The target is the sublancin immunity protein SunI-like PH domain-containing protein from Bacillales.

Target sequence, possibly a single domain: MVEISVKKIDNNFIIRWQLSKVEIPASEILNVHLDDTYGGDKKAAIRIGLPYGTTDRVVIETKKQTYILFTSNPSAIMKKLSA

Starting antibody Fv, with heavy (H:) and light (L:) chains each numbered sequentially: VH: EVQLVESGGGLVQPGGSLRLSCAASGFTLSDYAMNWVRQAPGKGLEWVGEIKDVFGIVTTHYAESVKGRFTISRDDSKNSLYLQMNSLKTEDTAVYYCARFGRGISSERDIPDKKGPWGQGTTVTVSS VL: DIVMTQTPLSLSVTPGQPASISCKSSQSVLTSAGKNYFNWVLQKPGQSPQRLIYEASNRDSGVPDRFSGSGSGTDFTLKISRVEAEDVGVYYCMQTLDNTTFGQGTKLEIK

Predicted structure:
Amino acid sequence: MVEISVKKIDNNFIIRWQLSKVEIPASEILNVHLDDTYGGDKKAAIRIGLPYGTTDRVVIETKKQTYILFTSNPSAIMKKLSA
Amino acid sequence: EVQLVESGGGLVQPGGSLRLSCAASGFTLSDYAMNWVRQAPGKGLEWVGEIKDVFGIVTTHYAESVKGRFTISRDDSKNSLYLQMNSLKTEDTAVYYCARFGRGISSERDIPDKKGPWGQGTTVTVSS
Amino acid sequence: DIVMTQTPLSLSVTPGQPASISCKSSQSVLTSAGKNYFNWVLQKPGQSPQRLIYEASNRDSGVPDRFSGSGSGTDFTLKISRVEAEDVGVYYCMQTLDNTTFGQGTKLEIK
């Protein structure tokens, strides 16, 4: 199983999972938080990773759209964003 | 307890430059989205720009009316925010506020949109 | 830019009577995460602005419960159930979704 990759390059966050790639400019990010169960499903969200059995999610909200990263290790994702 | 104090306002000729300062106490500036907002005499509030960190990346945004002429910066060691104003025009005449609003993003967690503070303002007059 | 349009621009109200201020945004300020990036701000005479309502409907601490905010997306309302003398000032709506913008302001006066 391929884990979600997060890199920080030239003020962009590059998120990869399997063959897909998402680039998110830092200037577009409004907030980042761990799963918000009170908000329910985000219809317009872009989902990255596989949601099997995990309740752990990293939510990246931007001016244009919301990204939901399904991960069994959200603290590792947060560390990679902070690197 | 939390406070913002602006300084550096004054009278300047069109085409001139001026640097405003904003000293923060009671909180760490780099944890939050920080803003400059101005108010021309007898007019409403106009946003000038913001500075914030996104996981260690400093981001800035500016109103179209000041883009290319104004620069927001901060000095974390002094816990101070700055507005460098170049190529000043008479329409830049206003009281300038620094203000804490907007969500911040720290390495640990999301920082909520706090209720201020706003400074007391510093007056910039651009006149011949 | 997201344009914020307030109505009315001026209110003159008898003490104890209700007041209502409308704000419309040129684009939705509701994100797909279900949050309205919308605030109400009051500037009392001679003072710096201060926030009253955040995320469209939440009162900040110390704000009397006669103030209420409602609406979502593009249409927002601030209501004061019974206006008091201390409520005079200029009320601004603001959005913080994309390069903060303010409405023109609504001046509230006592008759």
């Amino acid at each position: 199983m391929v884990e979600i990759s997060v890199k920080k390059i030239d003020n962009n966050f590059i998120i990869r999972w399997q063959l897909s790639k998402v680039e998110i400019p830092a200037s577009e990010i409004l907030n980042v938080h761990l799963d918000d169960t009170y908000g329910g499903d985000k219809k317009a969200a872009i989902r990255i990773g596989l949601p099997y059995g995990t309740t752990d999610r990293v939510v990246i909200e931007t001016k244009k759209q919301t990204y939901i990263l399904f991960t069994s290790n959200p603290s590792a994702i947060m560390k990679k964003l902070s690197a | 307890e939390v406070q913002l104090v602006e300084s550096g306002g004054g009278l300047v000729q069109p085409g001139g430059s001026l640097r405003l300062s904003c000293a923060a106490s009671g909180f760490t500036l780099s944890d939050y989205a920080m803003n400059w907002v101005r108010q021309a005499p007898g007019k409403g509030l106009e946003w000038v720009g913001e500075i914030k960190d996104v996981f260690g990346i400093v981001t800035t945004h500016y109103a179209e009316s000041v883009k290319g002429r104004f620069t927001i910066s901060r000095d974390d060691s002094k816990n101070s925010l700055y507005l460098q104003m170049n190529s000043l025009k008479t329409e830049d005449t206003a009281v300038y506020y620094c203000a804490r609003f907007g969500r911040g993003i720290s390495s640990e967690r999301d920082i909520p949109d706090k209720k201020g503070p706003w400074g007391q303002g510093t007056t910039v007059t651009v006149s011949s | 830019d997201i344009v914020m349009t307030q109505t009315p621009l001026s209110l003159s109200v008898t003490p104890g009577q209700p007041a209502s201020i409308s704000c419309k945004s040129s684009q939705s300020v509701l994100t797909s995460a279900g949050k309205n990036y919308f605030n109400w701000v009051l500037q009392k005479p001679g003072q710096s602005p201060q926030r009253l309502i955040y995320e469209a409907s939440n009162r900040d601490s110390g704000v009397p419960d006669r103030f209420s905010g409602s609406g979502s997306g593009t249409d927002f309302t601030l209501k004061i159930s019974r206006v008091e003398a201390e409520d005079v000032g200029v009320y601004y709506c603001m959005q913080t979704l994309d390069n903060t913008t303010f409405g023109q302001g609504t001046k509230l006066e006592i008759k």

However believable they seem, all the structures and binding effects here are computed, not measured.

What happens if H:T59L in CDR-H2, L:T31R in CDR-L1 and L:L97Y in CDR-L3 are made together? Predicted binding is greatly reduced relative to the parent, the best design so far, which stays in place. In the parent, H:Thr59 rests against the target's Ala26 and Ser27, L:Thr31 hydrogen bonds to its Glu61, and L:Leu97 grazes its Leu30 and Lys63. Every replacement is larger, so crowding is plausible, but the variant cannot be placed reliably and no single mutation can be blamed.

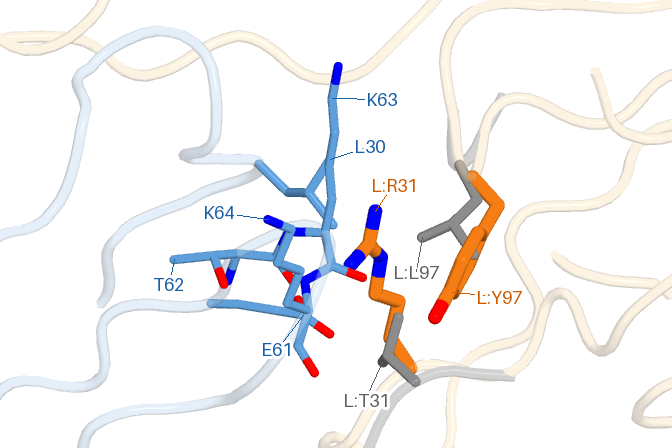
L:T31R and L:L97Y are laid onto the parent's pose near target Leu30, Glu61 and Lys63, with old side chains gray, new ones orange and target residues blue. Throughout, dashed lines are the polar contacts of just the one model drawn; the text follows the consensus of the predictions, so the two can differ.

How does an aromatic ring fare in CDR-H2, with H:I57Y? It ranks worse and is dropped. H:Ile57 fits against the target's Lys8, Asn11, Phe13 and Ala26. Tyrosine keeps those neighbors and adds a hydrogen bond to the backbone of target Ile9, so the contacts do not explain the loss. Perhaps a branched aliphatic shape suits this partly nonpolar patch better.

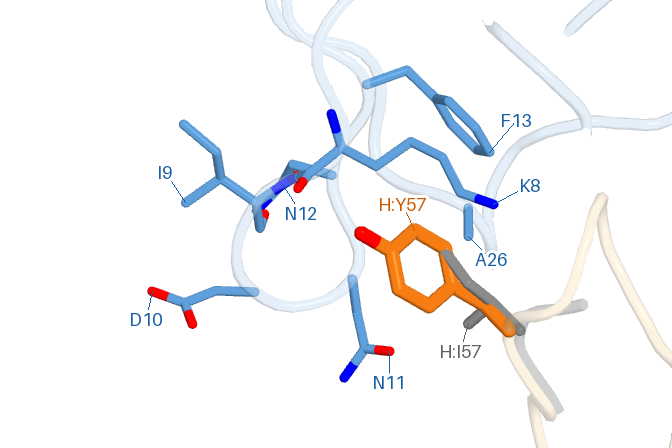
H:I57Y is shown with target Lys8, Ile9, Asn11, Phe13 and Ala26.

What about tyrosine two positions along, with H:T59Y? Predicted affinity is much lower, and the parent stays. The threonine's fit against target Ala26 and Ser27 gives way to an uncertain binding mode. Since this mutation comes alone, it suggests there is little room here for a large ring.

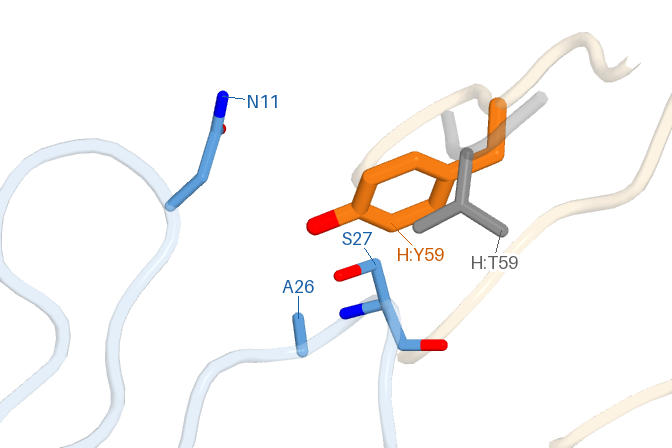
H:T59Y appears beside target Asn11, Ala26 and Ser27.

And a smaller, more polar ring, with H:I57H? This variant heavily underperforms in silico and is set aside. No dependable complex emerges, so its contacts are unknown. Taken with the tyrosine result, it suggests that the patch around target Phe13 and Ala26 prefers isoleucine's hydrocarbon to a flat ring bearing polar atoms.

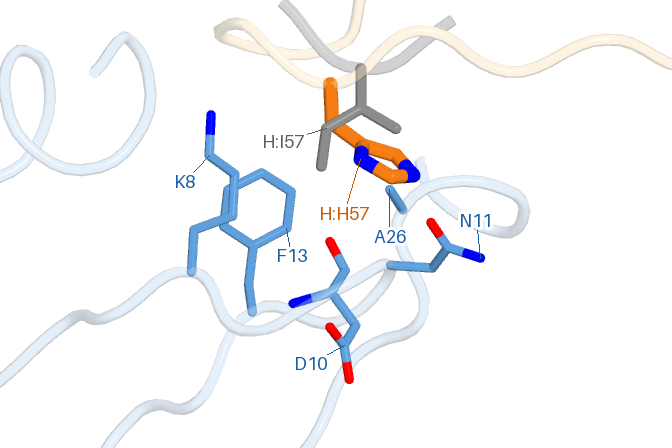
H:I57H is drawn among target Lys8, Asn11, Phe13 and Ala26.

What follows from L:S32Y and L:Y37I in CDR-L1, together with L:N99Q in CDR-L3? The modelled interface improves, and this becomes the parent. L:Ser32 gives up its hydrogen bond to target Thr66, and the new ring lies along target Lys64 and Gln65. L:Ile37 loses the tyrosine's contacts with target Leu30, Asn31 and Glu61, while L:Gln99 loses a faint contact with target Lys63.

The antibody also shifts, and L:Thr31 and L:Ala33 let go of target Glu61, which in this arrangement forms salt bridges with L:Lys35 and H:Arg103. The gain may come from the new seating as a whole, and it cannot be assigned to one mutation.

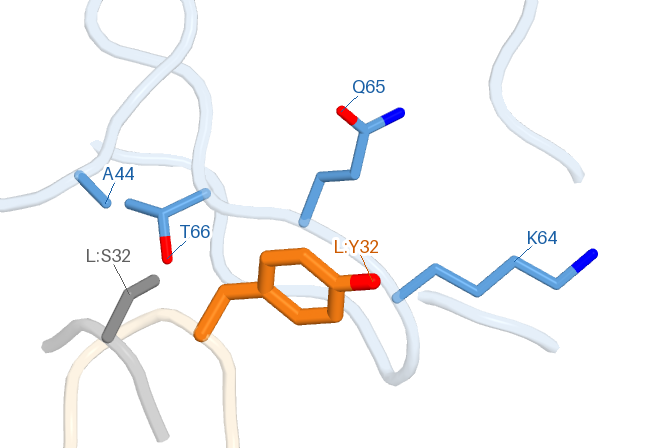
L:S32Y is shown with target Ala44, Lys64, Gln65 and Thr66.

What if H:R109E reverses a charge in CDR-H3 while L:K35R conserves one in CDR-L1? Predicted binding is essentially unchanged, so neither is kept. L:Arg35 maintains the lysine's salt bridge to target Glu61, and H:Glu109 loses only glancing contacts with target Leu34 and Asp36. Nearby, the backbones of H:Ile105 and H:Ser107 gain hydrogen bonds to target Asn31, and H:Glu108 meets target His33, without a net benefit. Either positive side chain seems able to partner the target's glutamate.

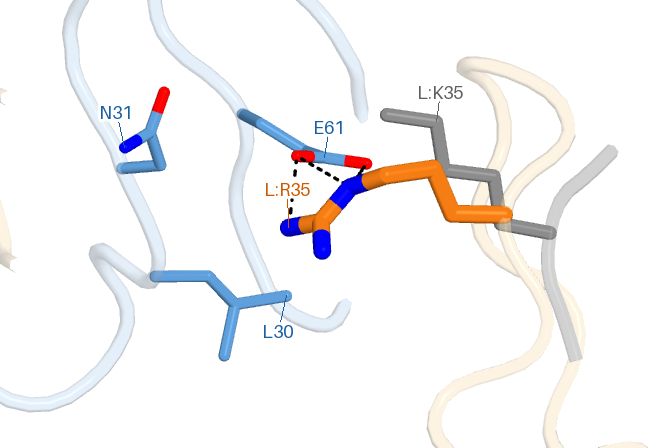
L:K35R appears with target Leu30, Asn31 and Glu61.

How do the polar replacements H:I57Q and L:Y32D fare? They rank far worse and are discarded. The antibody moves, and neither new side chain holds a stable contact. Lost are the isoleucine's fit around target Phe13 and the tyrosine's against target Lys64 and Gln65. Removing nonpolar surface is a likely cost, consistent with the other substitutions of H:Ile57, although the aspartate may contribute too.

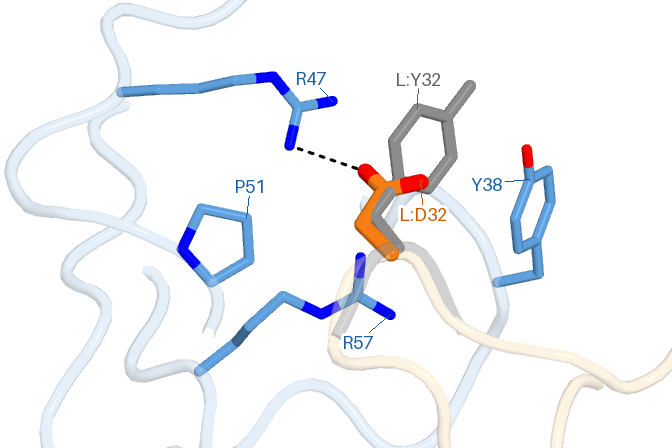
L:Y32D is shown near target Tyr38, Arg47, Pro51 and Arg57, with the parent laid onto the variant's pose.

What does CDR-H3 make of H:R103W, H:I105W and H:R109K? The modelled interface deteriorates sharply, and the parent stands. H:Trp103 lies against target Leu30 and Asn31 but cannot replace the arginine's salt bridge to target Glu61. H:Trp105 reaches target Met78, but the backbone hydrogen bond from this position to target Val32 is gone. H:Lys109 finds no lasting partner, the antibody shifts, and L:Tyr32 picks up target Ile68. The new hydrophobic contacts apparently do not repay the lost polar pairing.

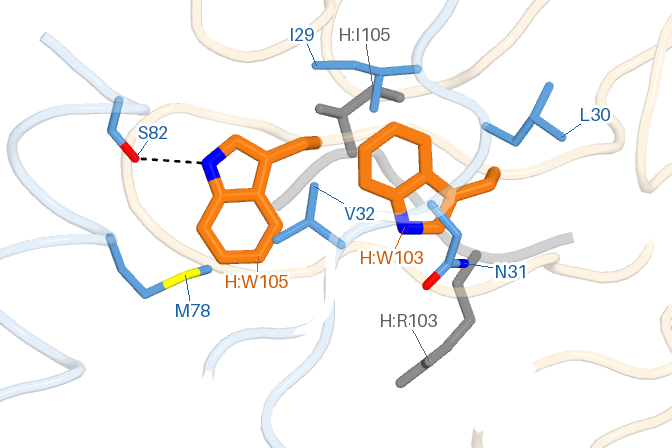
H:R103W and H:I105W are drawn near target Leu30, Asn31, Val32 and Met78, with the parent laid onto the variant's pose.

Suppose H:F55M in CDR-H2 joins H:S107R and H:R109E in CDR-H3: what then? Predicted affinity is far lower, and none is carried forward. Methionine stays in the hydrophobic patch of target Phe13, Val32 and Leu81 and reaches target Ser82, but lacks the phenylalanine's contact with target Met78 and its backbone hydrogen bond to target Lys8. H:Arg107 loses the serine's hydrogen bonds to target Asn31 and Val32, and H:Thr59 leaves target Ser27. Because H:R109E is tolerated in an earlier combination, suspicion falls mainly on the other two.

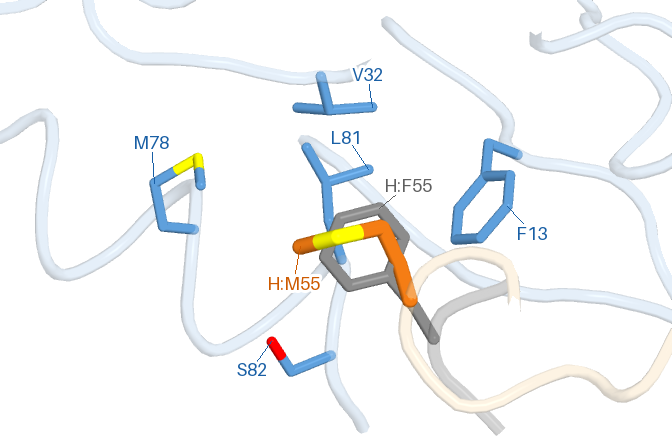
H:F55M sits among target Phe13, Val32, Met78, Leu81 and Ser82.

Where do H:T59S, H:S107V and L:Y32V leave the design? It ranks far worse, so the parent remains. With no trustworthy placement, we can reason only from the old contacts. Serine lacks the methyl group of H:Thr59 beside target Ser27, valine cannot copy the side-chain hydrogen bond from H:Ser107 to target Asn31, and L:Val32 has less reach toward target Lys64 and Gln65. Any of these could matter.

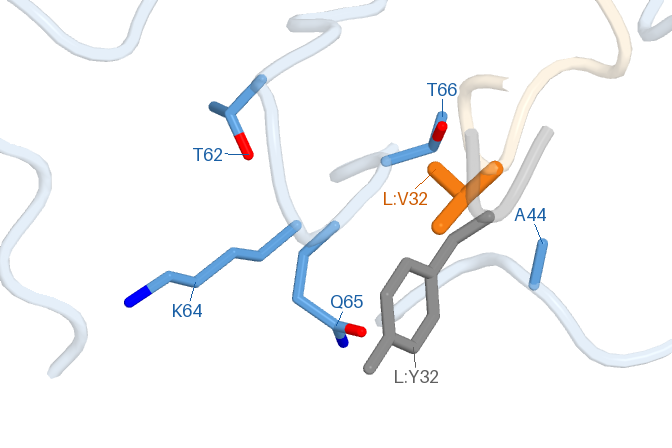
L:Y32V is shown beside target Ala44, Lys64, Gln65 and Thr66.

What comes of returning to the starting residue in CDR-L1 with L:I37Y? Predicted binding is improved, giving a new parent. Where isoleucine has no persistent contact, tyrosine leans on target Leu30 and hydrogen bonds to target Glu61. A ring tipped with a hydroxyl seems well matched to a nonpolar residue beside an acidic one. This isolated change also suggests that the earlier light-chain trio gains despite L:Y37I.

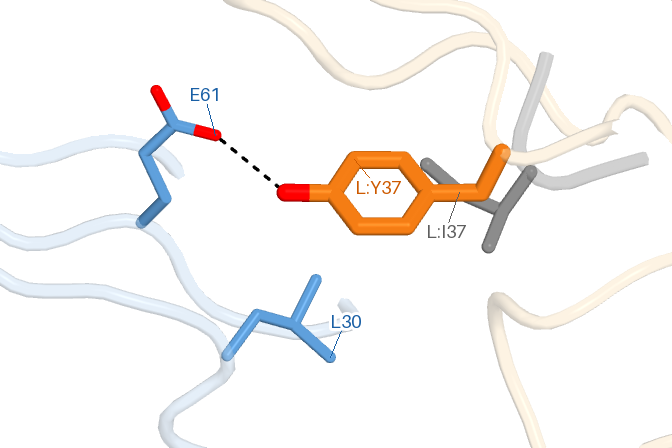
L:I37Y is drawn with target Leu30 and Glu61.

How does this parent respond to H:V54F in CDR-H2 plus L:A33Y and L:Y37L in CDR-L1? The variant underperforms in silico by a wide margin and is dropped. In the parent, H:Val54 nestles among target Phe13, Ala26 and Ile29, and L:Ala33 sits close enough to target Thr66 for a backbone hydrogen bond. Rings may overfill both places, while leucine lacks the hydroxyl of L:Tyr37. The variant's placement is too uncertain to test these explanations.

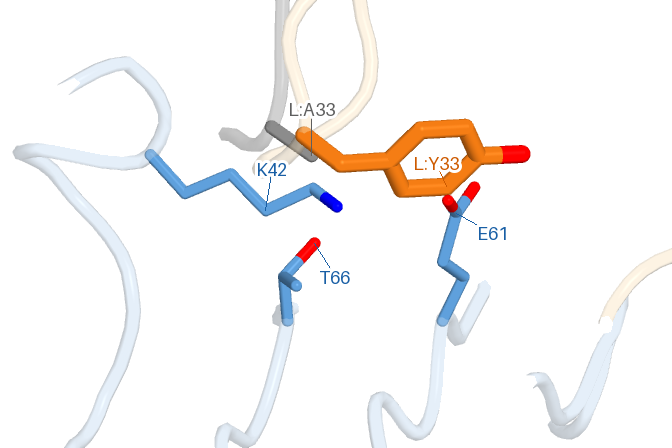
L:A33Y is laid onto the parent's pose near target Lys42, Glu61 and Thr66.

What is the effect of H:G104P in CDR-H3 with the reversion L:Y32S? The pair ranks better and becomes the parent. Proline retains the glycine's backbone hydrogen bond to target Asn31, and H:Ser107 gains a bond to that same residue. L:Ser32 trades the ring's contacts with target Ala44, Lys64 and Gln65 for hydrogen bonds to the backbone and side chain of target Thr66.

Meanwhile, framework residue H:His61 leaves target Ser27, and L:Tyr37 loses its bond to target Glu61. Proline restricts backbone motion and may hold the loop in a useful shape, but this step does not separate its effect from the serine's.

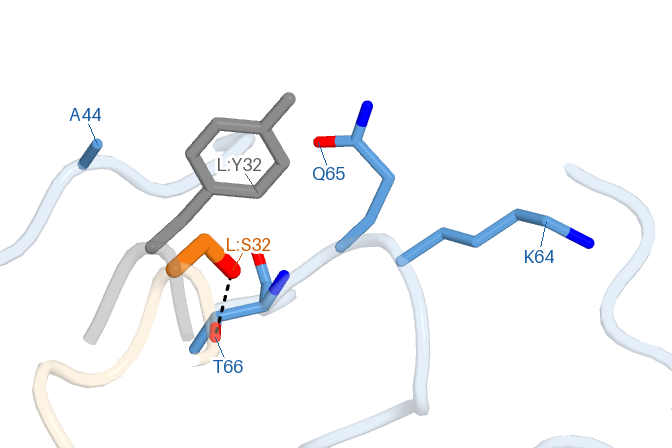
L:Y32S appears with target Ala44, Lys64, Gln65 and Thr66.

What happens when H:S106G and H:R109G remove side chains from CDR-H3? Predicted affinity is lower, and the parent is retained. H:Ser106 only skims target Asn31, Val32 and Met78, and its replacement still skims Val32. H:Gly109, like the arginine, brushes target His33 and Leu34. However, H:Ser107 loses its hydrogen bond to target Asn31, so the glycines may loosen the loop that positions it.

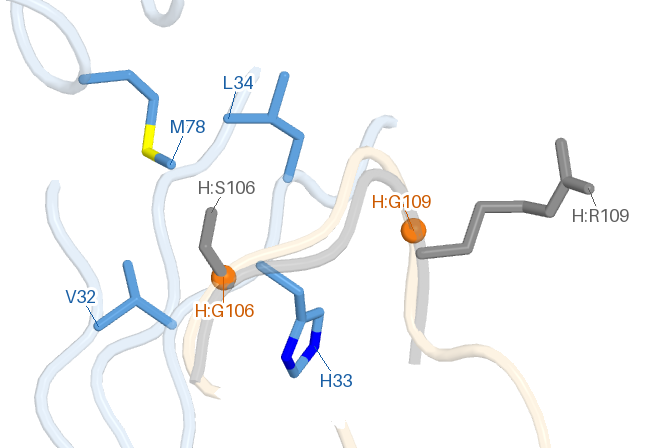
H:S106G and H:R109G are shown with target Val32, His33, Leu34 and Met78.

Does adding a hydroxyl to CDR-L1 with L:A33S matter? The variant ranks about level with the parent, which keeps its alanine. Alanine touches target Glu61 and bonds through its backbone to target Thr66, whereas serine bonds to Glu61 and touches Thr66. It looks like an even exchange between small residues.

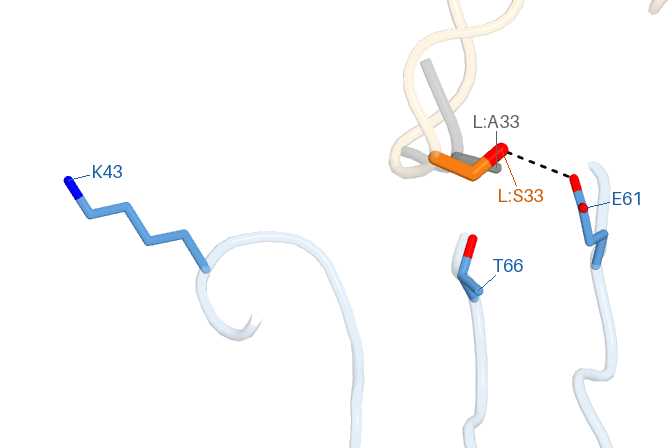
L:A33S is drawn beside target Lys43, Glu61 and Thr66.

What about glycine in CDR-H2, with H:K52G? The modelled interface deteriorates, and lysine stays. H:Lys52 lies against target Ser27 and donates hydrogen bonds to the backbone of target Ser27 and Ile29. Glycine makes none of these contacts. A long side chain ending in an amine suits exposed carbonyl oxygens, which probably explains the cost.

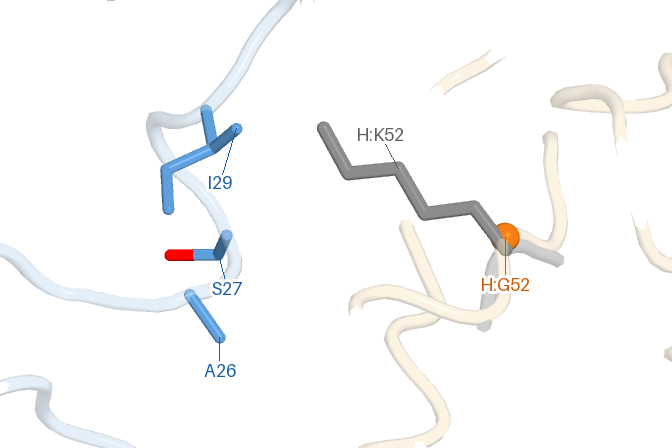
H:K52G is shown with target Ala26, Ser27 and Ile29.

And how does H:K52E fare alongside H:S106G? Predicted binding is strongly reduced, and both are rejected. H:Glu52 merely grazes target Ile29, and its carboxylate cannot donate the lysine's hydrogen bonds. H:Gly106 gains a backbone bond to target Val32, but H:Ile105 loses its own, and H:Pro104 and H:Ser107 lose theirs to target Asn31. New bonds from L:Thr31 and L:Tyr37 to target Glu61 evidently do not compensate, and both mutations may share the cost.

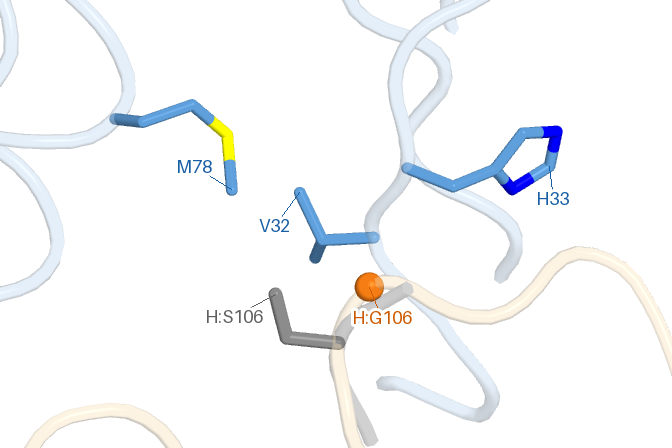
H:S106G appears near target Val32, His33 and Met78.

The best design overall is the parent formed at the H:G104P and L:Y32S step: VH: EVQLVESGGGLVQPGGSLRLSCAASGFTLSDYAMNWVRQAPGKGLEWVGEIKDVFGIVTTHYAESVKGRFTISRDDSKNSLYLQMNSLKTEDTAVYYCARFGRPISSERDIPDKKGPWGQGTTVTVSS VL: DIVMTQTPLSLSVTPGQPASISCKSSQSVLTSAGKNYFNWVLQKPGQSPQRLIYEASNRDSGVPDRFSGSGSGTDFTLKISRVEAEDVGVYYCMQTLDQTTFGQGTKLEIK

It ranks far better than the start, and its interface is predicted with confidence. With L:Ser32 and L:Tyr37 restored, it differs from the start only by H:G104P and L:N99Q, neither of which is tested alone.

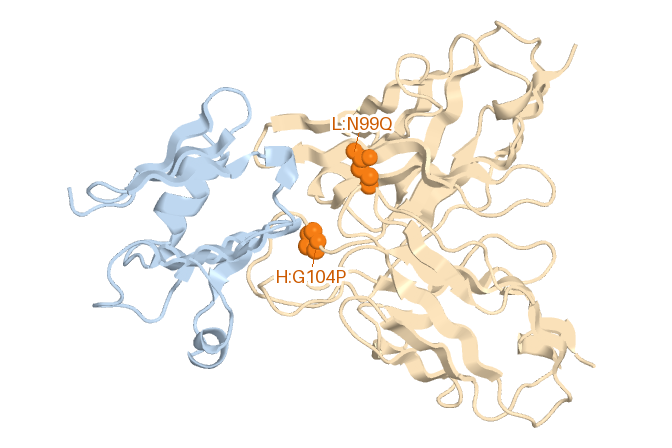
The whole final complex shows the target in pale blue and the antibody in pale orange, with the side chains changed by H:G104P and L:N99Q as orange spheres.

What, then, does this target want from a binder? In CDR-H2, the predictions favor hydrophobic side chains around target Phe13: compact aliphatics at H:Val54 and H:Ile57, and an aromatic H:Phe55 reaching target Val32, Met78 and Leu81. Beside them they favor a long hydrogen bond donor, H:Lys52, for the backbone of target Ser27 and Ile29, and a small H:Thr59.

In CDR-H3, they favor a loop that hydrogen bonds along the target's strand at Asn31 and Val32, using the backbones of H:Pro104, H:Ile105 and H:Ser107 and the serine's hydroxyl, while H:Asp110 pairs with target Lys43. On the light chain, they favor small residues, L:Ser32 and L:Ala33, near target Thr66, the ring of L:Tyr37 on target Leu30, a positive L:Lys35 for target Glu61 and a negative L:Asp98 for target Lys63.

Single mutations argue against polar rings in place of H:Ile57, a bulky ring in place of H:Thr59 and stripping the side chain from H:Lys52. Combined mutations argue, less specifically, against tryptophans or extra glycines in CDR-H3 and against replacing H:Ser107. The predictions generally favor preserving close fit and backbone pairing over adding bulk to gain a contact.